Biochemist: The target is a secretion system apparatus protein from Burkholderiaceae, possibly a single domain: MDLQTQRRLEQFLRLSDLPSVRITPRMEFVVPPYRLYIEYLDERILLSLARQIEAPHRVVVLKSLLNRCQPARLQGVPLRAYVLRNHQVLSCSPAPESEVNHWIACYHTMRRLLDAHFGEN

The starting minibinder has 70 residues: MDEFEIAFSFVRKINKIVETDPENAKEKVLELVEEFKKEYLEEIEDRLLDLEDILKNGNPNKYLFGYSEQ

Structure prediction before any mutation:
């Protein structure tokens, strides 16, 4: 990972109030009630935010998120929603030329979307 | 490879298909689902079954491009 990319990821962590850790291509953070995954592979970032859900709510929450995951909410970046075992996950991959502030906006949008779904019941 | 790494790899491949070949995205993503079912059935089976239903019987454009089309 080059130095410029490492500094951009350090800036993302700092501005998102995440711990200052050694930058690696795959990072994972516990941000209760969420777990944040950051991957930087093939010069492309992938942000993924996961939250544990109860099994009876798995399909209902997924369908609700799919109806609310629109590119306009992420400034044109597609947002993928899926369930892995007992976790609801949102993933997005901002364009390679996007600024760190856009990465932060995507992260906060994903948090708001997950918060809204668990708060609606 | 754990189930999250498999799922993230799957998401990256979907994004690449949508960006490089949007006109054939539905068909190519359905082919991708079949490949992942054969290789990773136990790890992400429920996710693949839900996605397959959305693509075949639901609103695939909302999932692929993030909006509803008529």
């Amino acid at each position: 990972m080059d130095l410029q990319t490492q500094r951009r990821l350090e800036q993302f962590l700092r501005l998102s109030d995440l711990p200052s850790v050694r930058i690696t291509p795959r990072m994972e953070f516990v941000v209760p009630p969420y777990r944040l995954y950051i991957e930087y592979l093939d010069e492309r970032i992938l942000l993924s935010l996961a939250r544990q859900i109860e099994a009876p709510h798995r399909v209902v929450v997924l369908k609700s998120l799919l109806n609310r995951c629109q590119p306009a909410r992420l400034q044109g970046v597609p947002l993928r929603a899926y369930v892995l075992r007992n976790h609801q996950v949102l993933s997005c991959s901002p364009a390679p030329e996007s600024e760190v502030n856009h990465w932060i906006a995507c992260y906060h949008t994903m948090r708001r979307l997950l918060d809204a779904h668990f708060g609606e019941n | 490879m754990d189930e999250f790494e498999i799922a993230f790899s799957f998401v990256r491949k979907i994004n690449k298909i949508v960006e490089t070949d949007p006109e054939n995205a539905k068909e190519k993503v359905l082919e991708l689902v079949e490949e992942f079912k054969k290789e990773y059935l136990e790890e992400i089976e429920d996710r693949l079954l839900d996605l397959e239903d959305i693509l075949k019987n639901g609103n695939p454009n909302k999932y692929l491009f993030g909006y509803s089309e008529q």

Where does it sit?

Structural biologist: Its three helices cover target strands bearing Tyr37, Glu39, Arg80, Tyr82 and Leu84, and a helical flank bearing Arg58, Leu62 and Leu66. All structures and outcomes here are computed, without measured affinities behind them.

Biochemist: What do Glu3Gln, Arg12Ile and Ile54Phe do to the binder?

Structural biologist: Glu3 and Arg12 form salt bridges with target Arg85 and Glu39, respectively; Ile54 grazes target Leu66. The mutant ranks far worse, with no reliable placement. Removing those charge pairs may contribute.

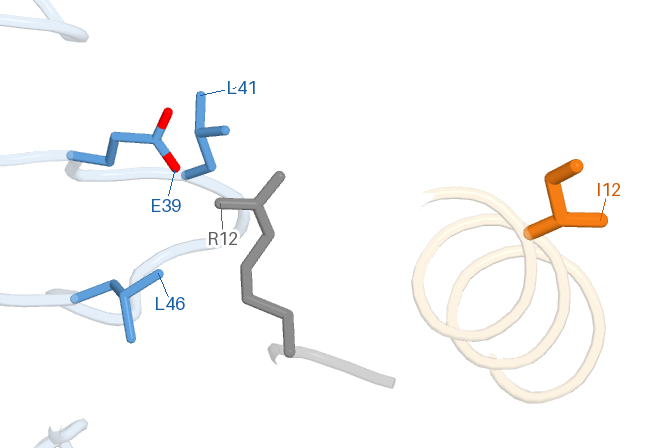
Arg12Ile overlaid on the earlier pose near target Glu39, Leu41 and Leu46, with the old side chain gray, the new orange and the target blue. Dashes in these pictures mark polar contacts in a single prediction; a bond that most other predictions lack is treated as absent in the text.

Biochemist: And Phe4His, Glu19Asn and Ile44Arg?

Structural biologist: Phe4 rests against target Tyr37, Leu84 and His87, Glu19 pairs with target Arg44, and Ile44 also touches target Leu84. The predicted loss is large and the docking uncertain. Polar replacements probably suit that greasy leucine poorly.

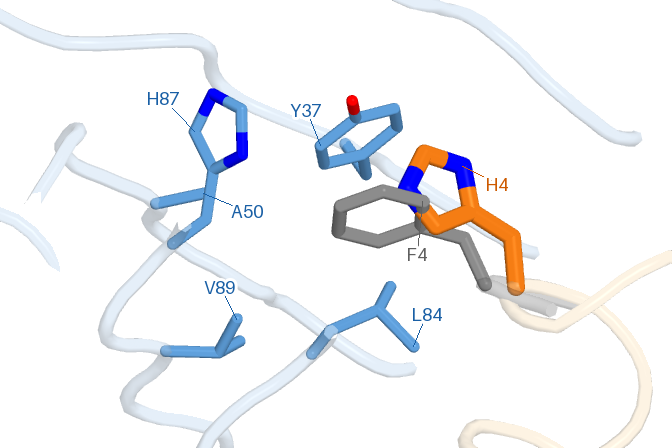
Phe4His beside target Tyr37, Leu84 and His87.

Biochemist: What about Arg12Trp with Leu64Glu?

Structural biologist: Arg12 pairs with target Glu39, while Leu64's backbone hydrogen-bonds to target Arg80. This ranks worse. No dependable pose emerges, though the missing salt bridge is again a suspect.

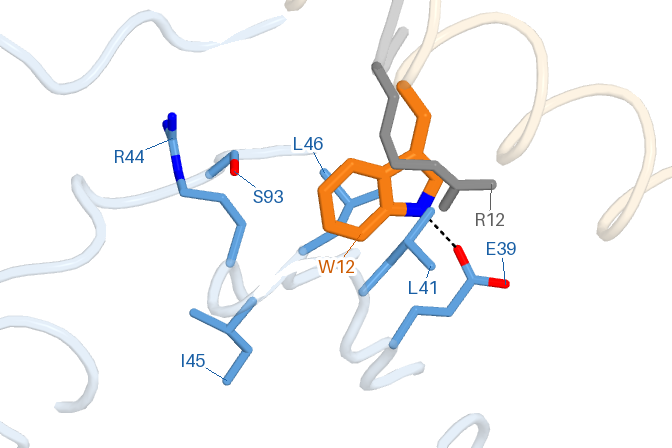
Arg12Trp near target Glu39, Leu41 and Leu46.

Biochemist: Ala7Asp, Arg12Tyr and Tyr63Ile?

Structural biologist: Besides Arg12's bridge, these involve Ala7, against target Leu84, and Tyr63, against target Leu66 and Arg80. The mutant is predicted to bind much worse and has no clear placement. Burying aspartate against leucine could be costly.

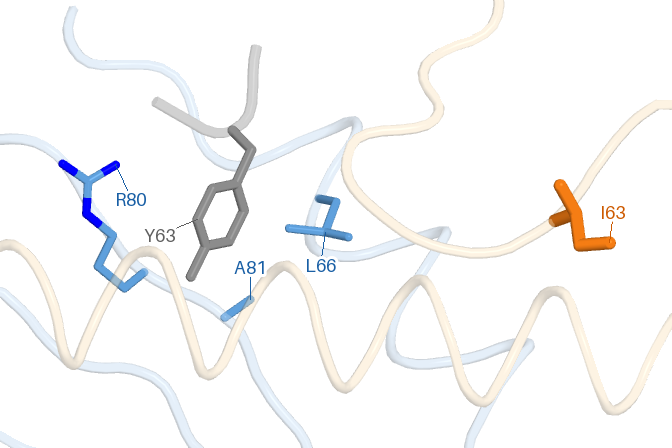
Tyr63Ile overlaid on the earlier pose near target Leu66, Arg80 and Ala81.

Biochemist: How about Phe8Met with Asp46Glu?

Structural biologist: Phe8 lies across target Tyr37, Glu39, Leu46 and Ser48; Asp46 pairs with target Arg58. They bring a predicted loss and an unresolved pose. Flexible methionine may fill that surface less well than a flat ring.

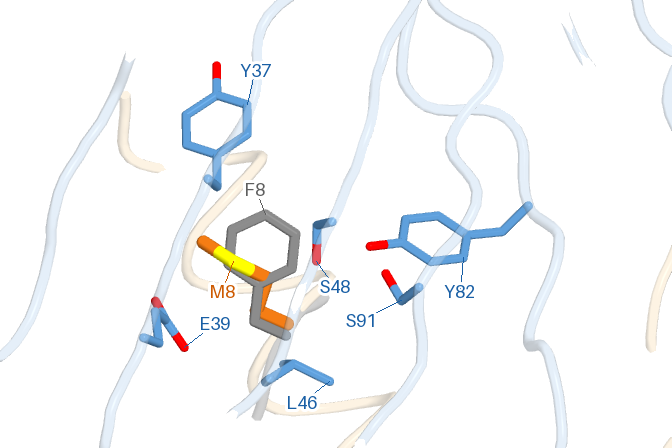
Phe8Met among target Tyr37, Glu39, Leu46 and Ser48.

Biochemist: Ala7Pro, Val11Asp and Phe65Ile?

Structural biologist: Ala7 meets target Leu84, Val11 meets target Arg80 and Tyr82, and Phe65 brushes target Pro71 and Arg80. This ranks far worse, without trustworthy docking. Proline could distort the first helix, and aspartate removes nonpolar packing.

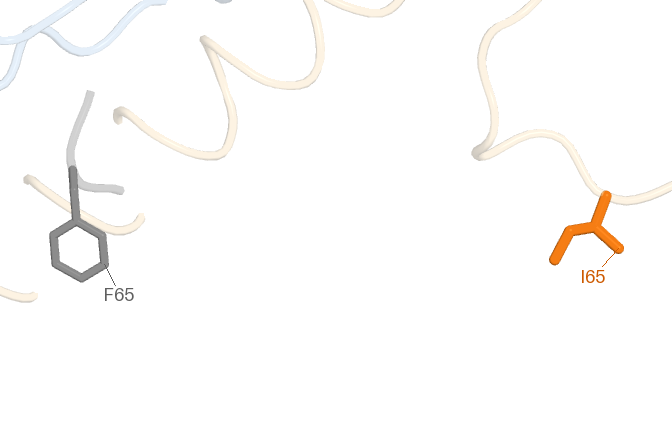
Phe65Ile overlaid on the earlier pose, with no target residue close enough to draw.

Biochemist: What happens with Glu5Arg and Tyr63Trp?

Structural biologist: Glu5 only skims target Arg26. Tyr63 touches target Leu66 and Arg80, bonding to the latter through its backbone. The mutant ranks better and replaces the start as the current lead. Trp63 retains the Arg80 contacts, while Arg5 lies against target Arg26 despite their like charges. The larger ring may suit arginine's flat face, but neither substitution is isolated.

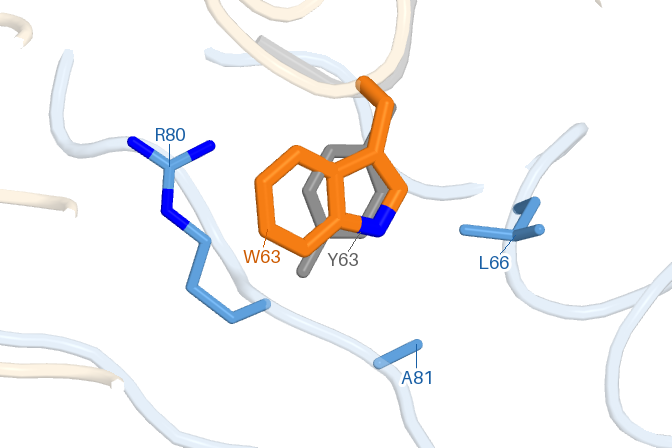
Tyr63Trp beside target Leu66, Arg80 and Ala81.

Biochemist: And Phe8Val, Glu19Asp and Asp46Gly?

Structural biologist: Phe8 covers the patch around target Tyr37; Glu19 and Asp46 pair with target Arg44 and Arg58. A large predicted loss follows, with no settled pose. Valine probably leaves the patch underfilled, and glycine may loosen the second helix.

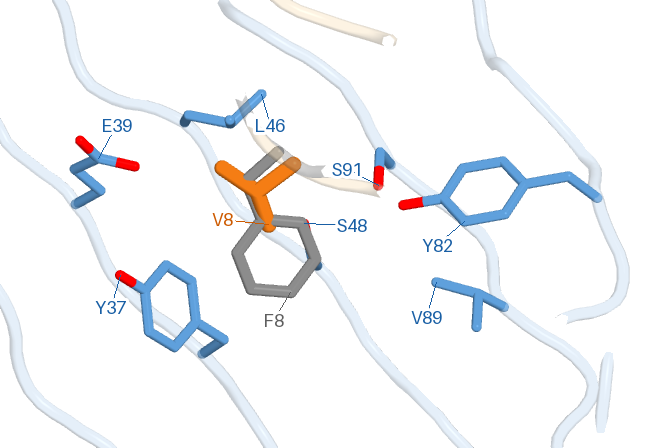
Phe8Val near target Tyr37, Glu39, Leu46 and Ser48.

Biochemist: Arg5Met, Ala7Phe and Asn15Arg?

Structural biologist: Arg5 touches target Arg26, Ala7 touches target Leu84, and Asn15 hydrogen-bonds to target Arg80. The mutant ranks far worse and cannot be placed reliably. Crowding at position 7 or repulsion at 15 could explain it.

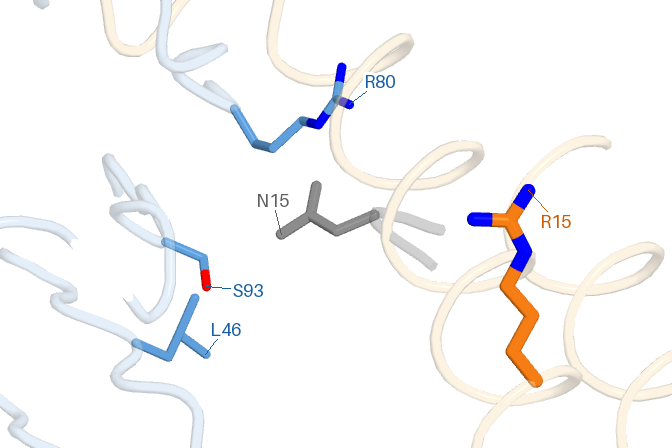
Asn15Arg overlaid on the earlier pose near target Leu46, Arg80 and Ser93.

Biochemist: What about Asp46Pro with Arg47Phe?

Structural biologist: Asp46 pairs with target Arg58, and Arg47 leans on target Tyr82. The predicted gain is large, so both enter the current lead. Pro46 nestles against target Arg58, whose salt bridge passes to binder Asp50. Phe47 spans target Tyr82 and Leu84. Together they probably add nonpolar coverage while keeping the arginine paired.

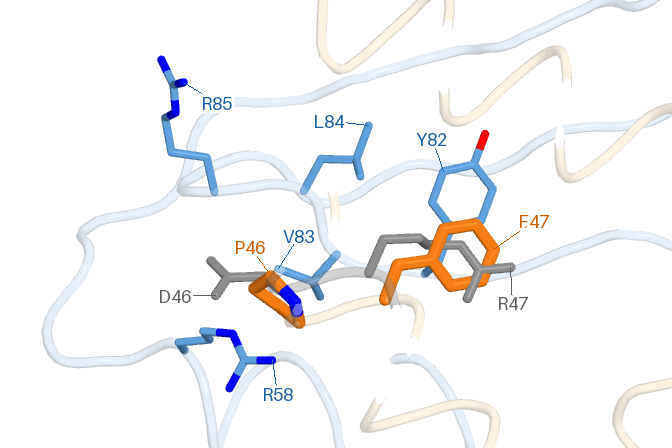
Arg47Phe and Asp46Pro beside target Arg58, Tyr82, Val83 and Leu84.

Biochemist: Arg5Glu, Phe10Leu and Asp50Glu?

Structural biologist: Arg5 sits against target Arg26, Phe10 has no lasting target contact, and Asp50 touches target Arg58 and Leu62. This is predicted to bind better, and all three join the current lead. Restored Glu5 now pairs with target Arg26, Leu10 stays off the interface, and Glu50 gives up its bridge but touches target Val59 and Leu62. Binder Glu42 gains a backbone hydrogen bond to target Arg85. Relieved repulsion may help, suggesting that tryptophan drove the earlier gain.

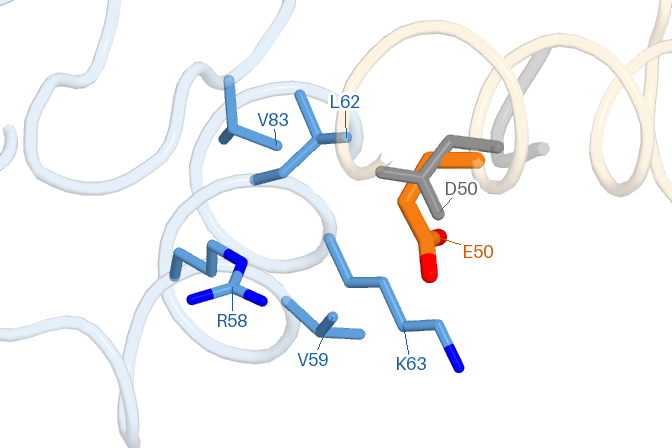
Asp50Glu near target Arg58, Val59 and Leu62.

Biochemist: How do Pro22Lys and Glu39Lys fare?

Structural biologist: Neither original binder residue touches the target consistently. The ranking is essentially unchanged, so neither substitution is kept. The lysines also stay clear, which probably explains the tolerance.

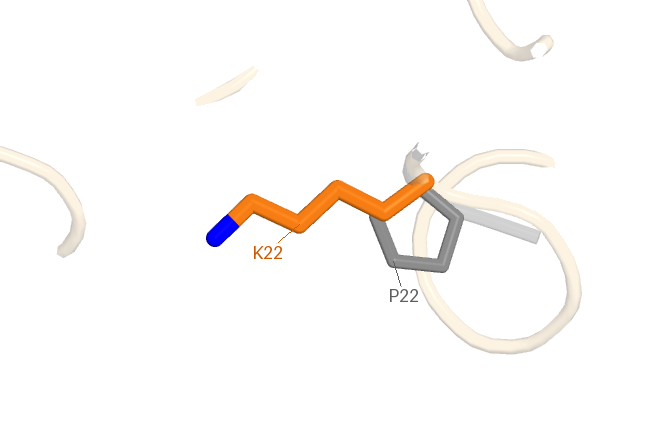
Pro22Lys, with no target residue near enough to draw.

Biochemist: Asn15Asp, Phe47Tyr and Ser68Glu?

Structural biologist: Asn15 bonds to target Arg80, and Ser68 touches target Pro71. Phe47 covers target Tyr82 and Leu84, and in the current lead shares a backbone hydrogen bond with target Val83. The mutant ranks far worse. Asp15 gains a salt bridge to Arg80, but Tyr47 keeps only Tyr82, Glu68 disengages, and binder Glu42 loses its bond. The new charge pair apparently cannot offset those losses.

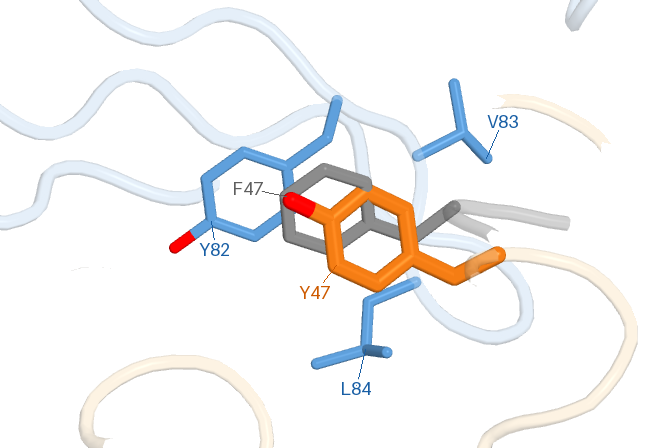
Phe47Tyr beside target Tyr82, Val83 and Leu84.

Biochemist: What about Glu19Arg and Glu69Arg?

Structural biologist: Glu19 pairs with target Arg44; Glu69 makes no regular contact. Predicted binding holds level, and the current lead stays. Arg19 lies against the like-charged Arg44 and Arg69 remains free, so that bridge seems dispensable.

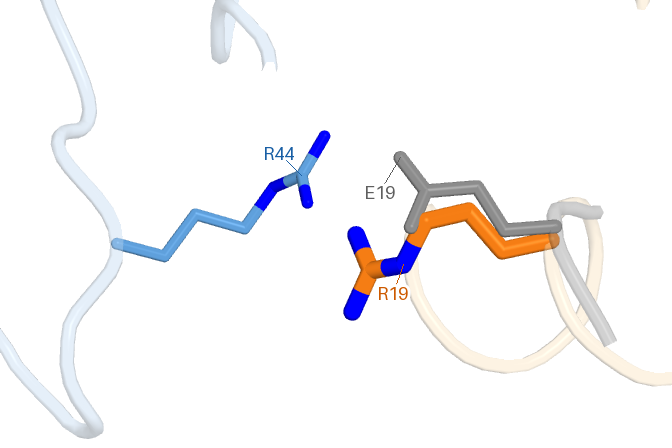
Glu19Arg beside target Arg44.

Biochemist: And Asp2Ser with Phe47Leu?

Structural biologist: Asp2 is off the interface, while Phe47 engages target Tyr82, Val83 and Leu84. The result is a predicted loss. Ser2 stays clear. Leu47 still touches Tyr82 and Leu84, but the backbone bonds to target Val83 and Arg85 disappear. Phenylalanine's shape may seat the second helix better.

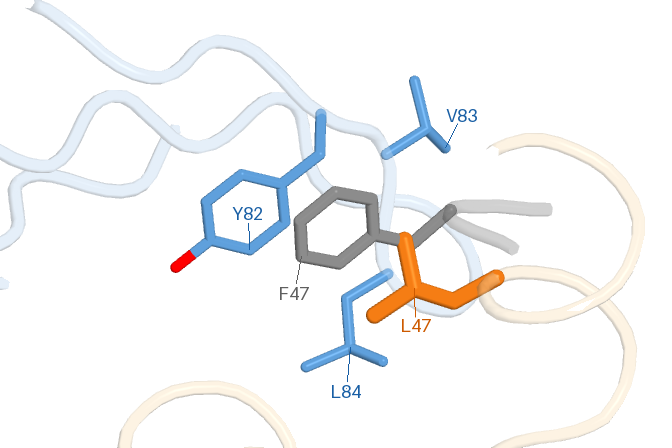
Phe47Leu near target Tyr82, Val83 and Leu84.

Biochemist: Glu19Gln with Glu69His?

Structural biologist: Again, Glu19 bridges to target Arg44 and Glu69 is unengaged. This ranks about the same and is not adopted. Gln19 just grazes Arg44, and His69 makes no lasting contact. The earlier losses involving position 19 therefore probably came from accompanying substitutions.

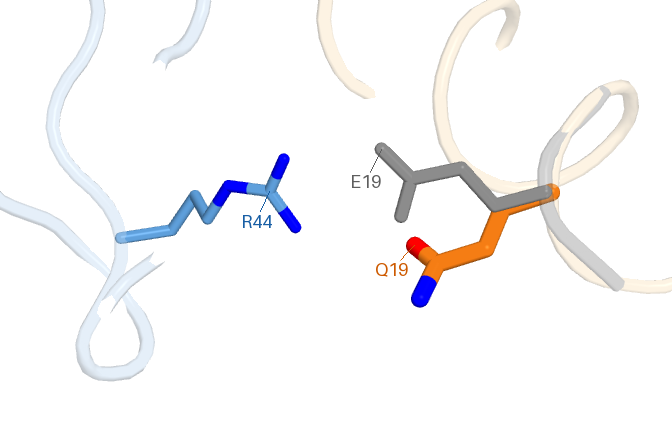
Glu19Gln near target Arg44.

Biochemist: What do Phe8Arg and Phe47Ile do?

Structural biologist: Phe8 covers target Tyr37, Glu39, Leu46 and Ser48; Phe47 engages target Tyr82 through Leu84. The mutant is predicted to bind far worse. Arg8 pairs with Glu39 and still touches Tyr37, but leaves Leu46 and Ser48. Ile47 keeps its packing partners, yet the backbone bonds to target Val83 and Arg85 vanish. Binder Phe4 and Ala7 also shift contacts, suggesting that the rings help position both helices.

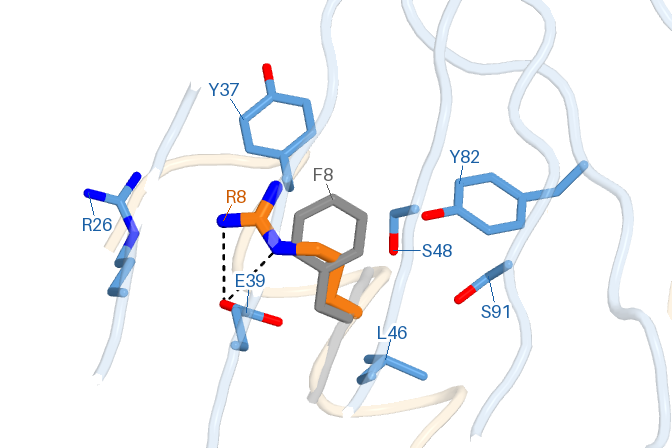
Phe8Arg among target Tyr37, Glu39, Leu46 and Ser48.

Biochemist: Lys62Arg with Glu69Asn?

Structural biologist: Lys62 hydrogen-bonds to the backbone of target Leu66; Glu69 has no steady partner. There is no appreciable predicted change, so neither is retained. Arg62 keeps that bond and also reaches target Asn67, while Asn69 stays free. The contacts don't explain why the extra reach earns nothing.

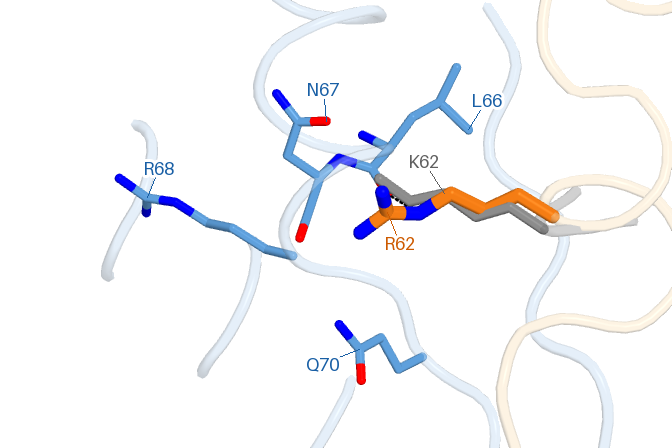
Lys62Arg near target Leu66 and Asn67.

Biochemist: Which design comes out best overall?

Structural biologist: The one carrying Phe10Leu, Asp46Pro, Arg47Phe, Asp50Glu and Tyr63Trp, with Glu5 restored. It ranks far better than the start, and its modelled interface is confident: MDEFEIAFSLVRKINKIVETDPENAKEKVLELVEEFKKEYLEEIEPFLLELEDILKNGNPNKWLFGYSEQ

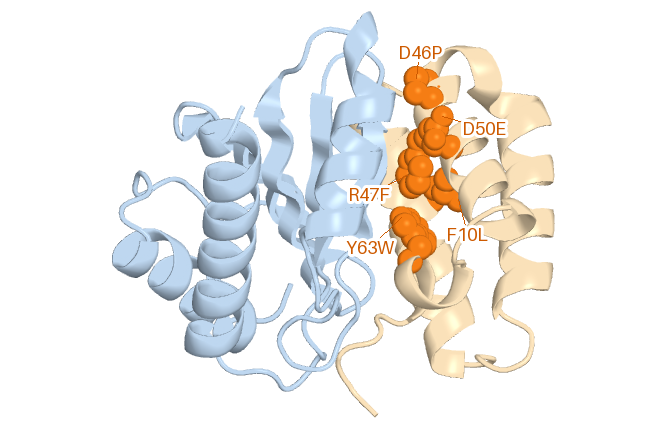
The final complex, with the target pale blue, the binder pale orange and side chains differing from the start as orange spheres.

Biochemist: So what does this target want from a binder?

Structural biologist: The predictions favor nonpolar coverage of its strands, though substitutions came in groups, so individual roles are inferred. That means phenylalanine at binder positions 4 and 8 around target Tyr37, and at 47 across target Tyr82 and Leu84, where tyrosine, leucine and isoleucine all accompany losses. Small Ala7, along with Val11 and Ile44, completes the packing. Pro46 suits target Arg58, and Trp63 suits target Arg80.

Around that core, they favor Glu5 facing target Arg26, Arg12 facing target Glu39, neutral Asn15 bonding to target Arg80, and Glu50 against target Val59 and Leu62, with the backbone bonds to target Val83 and Arg85 intact. Binder positions 19, 22, 39 and 69 look permissive. The predictions argue against bulk, charge or proline at position 7, against shrinking the central phenylalanines, and against trading close packing for an extra salt bridge.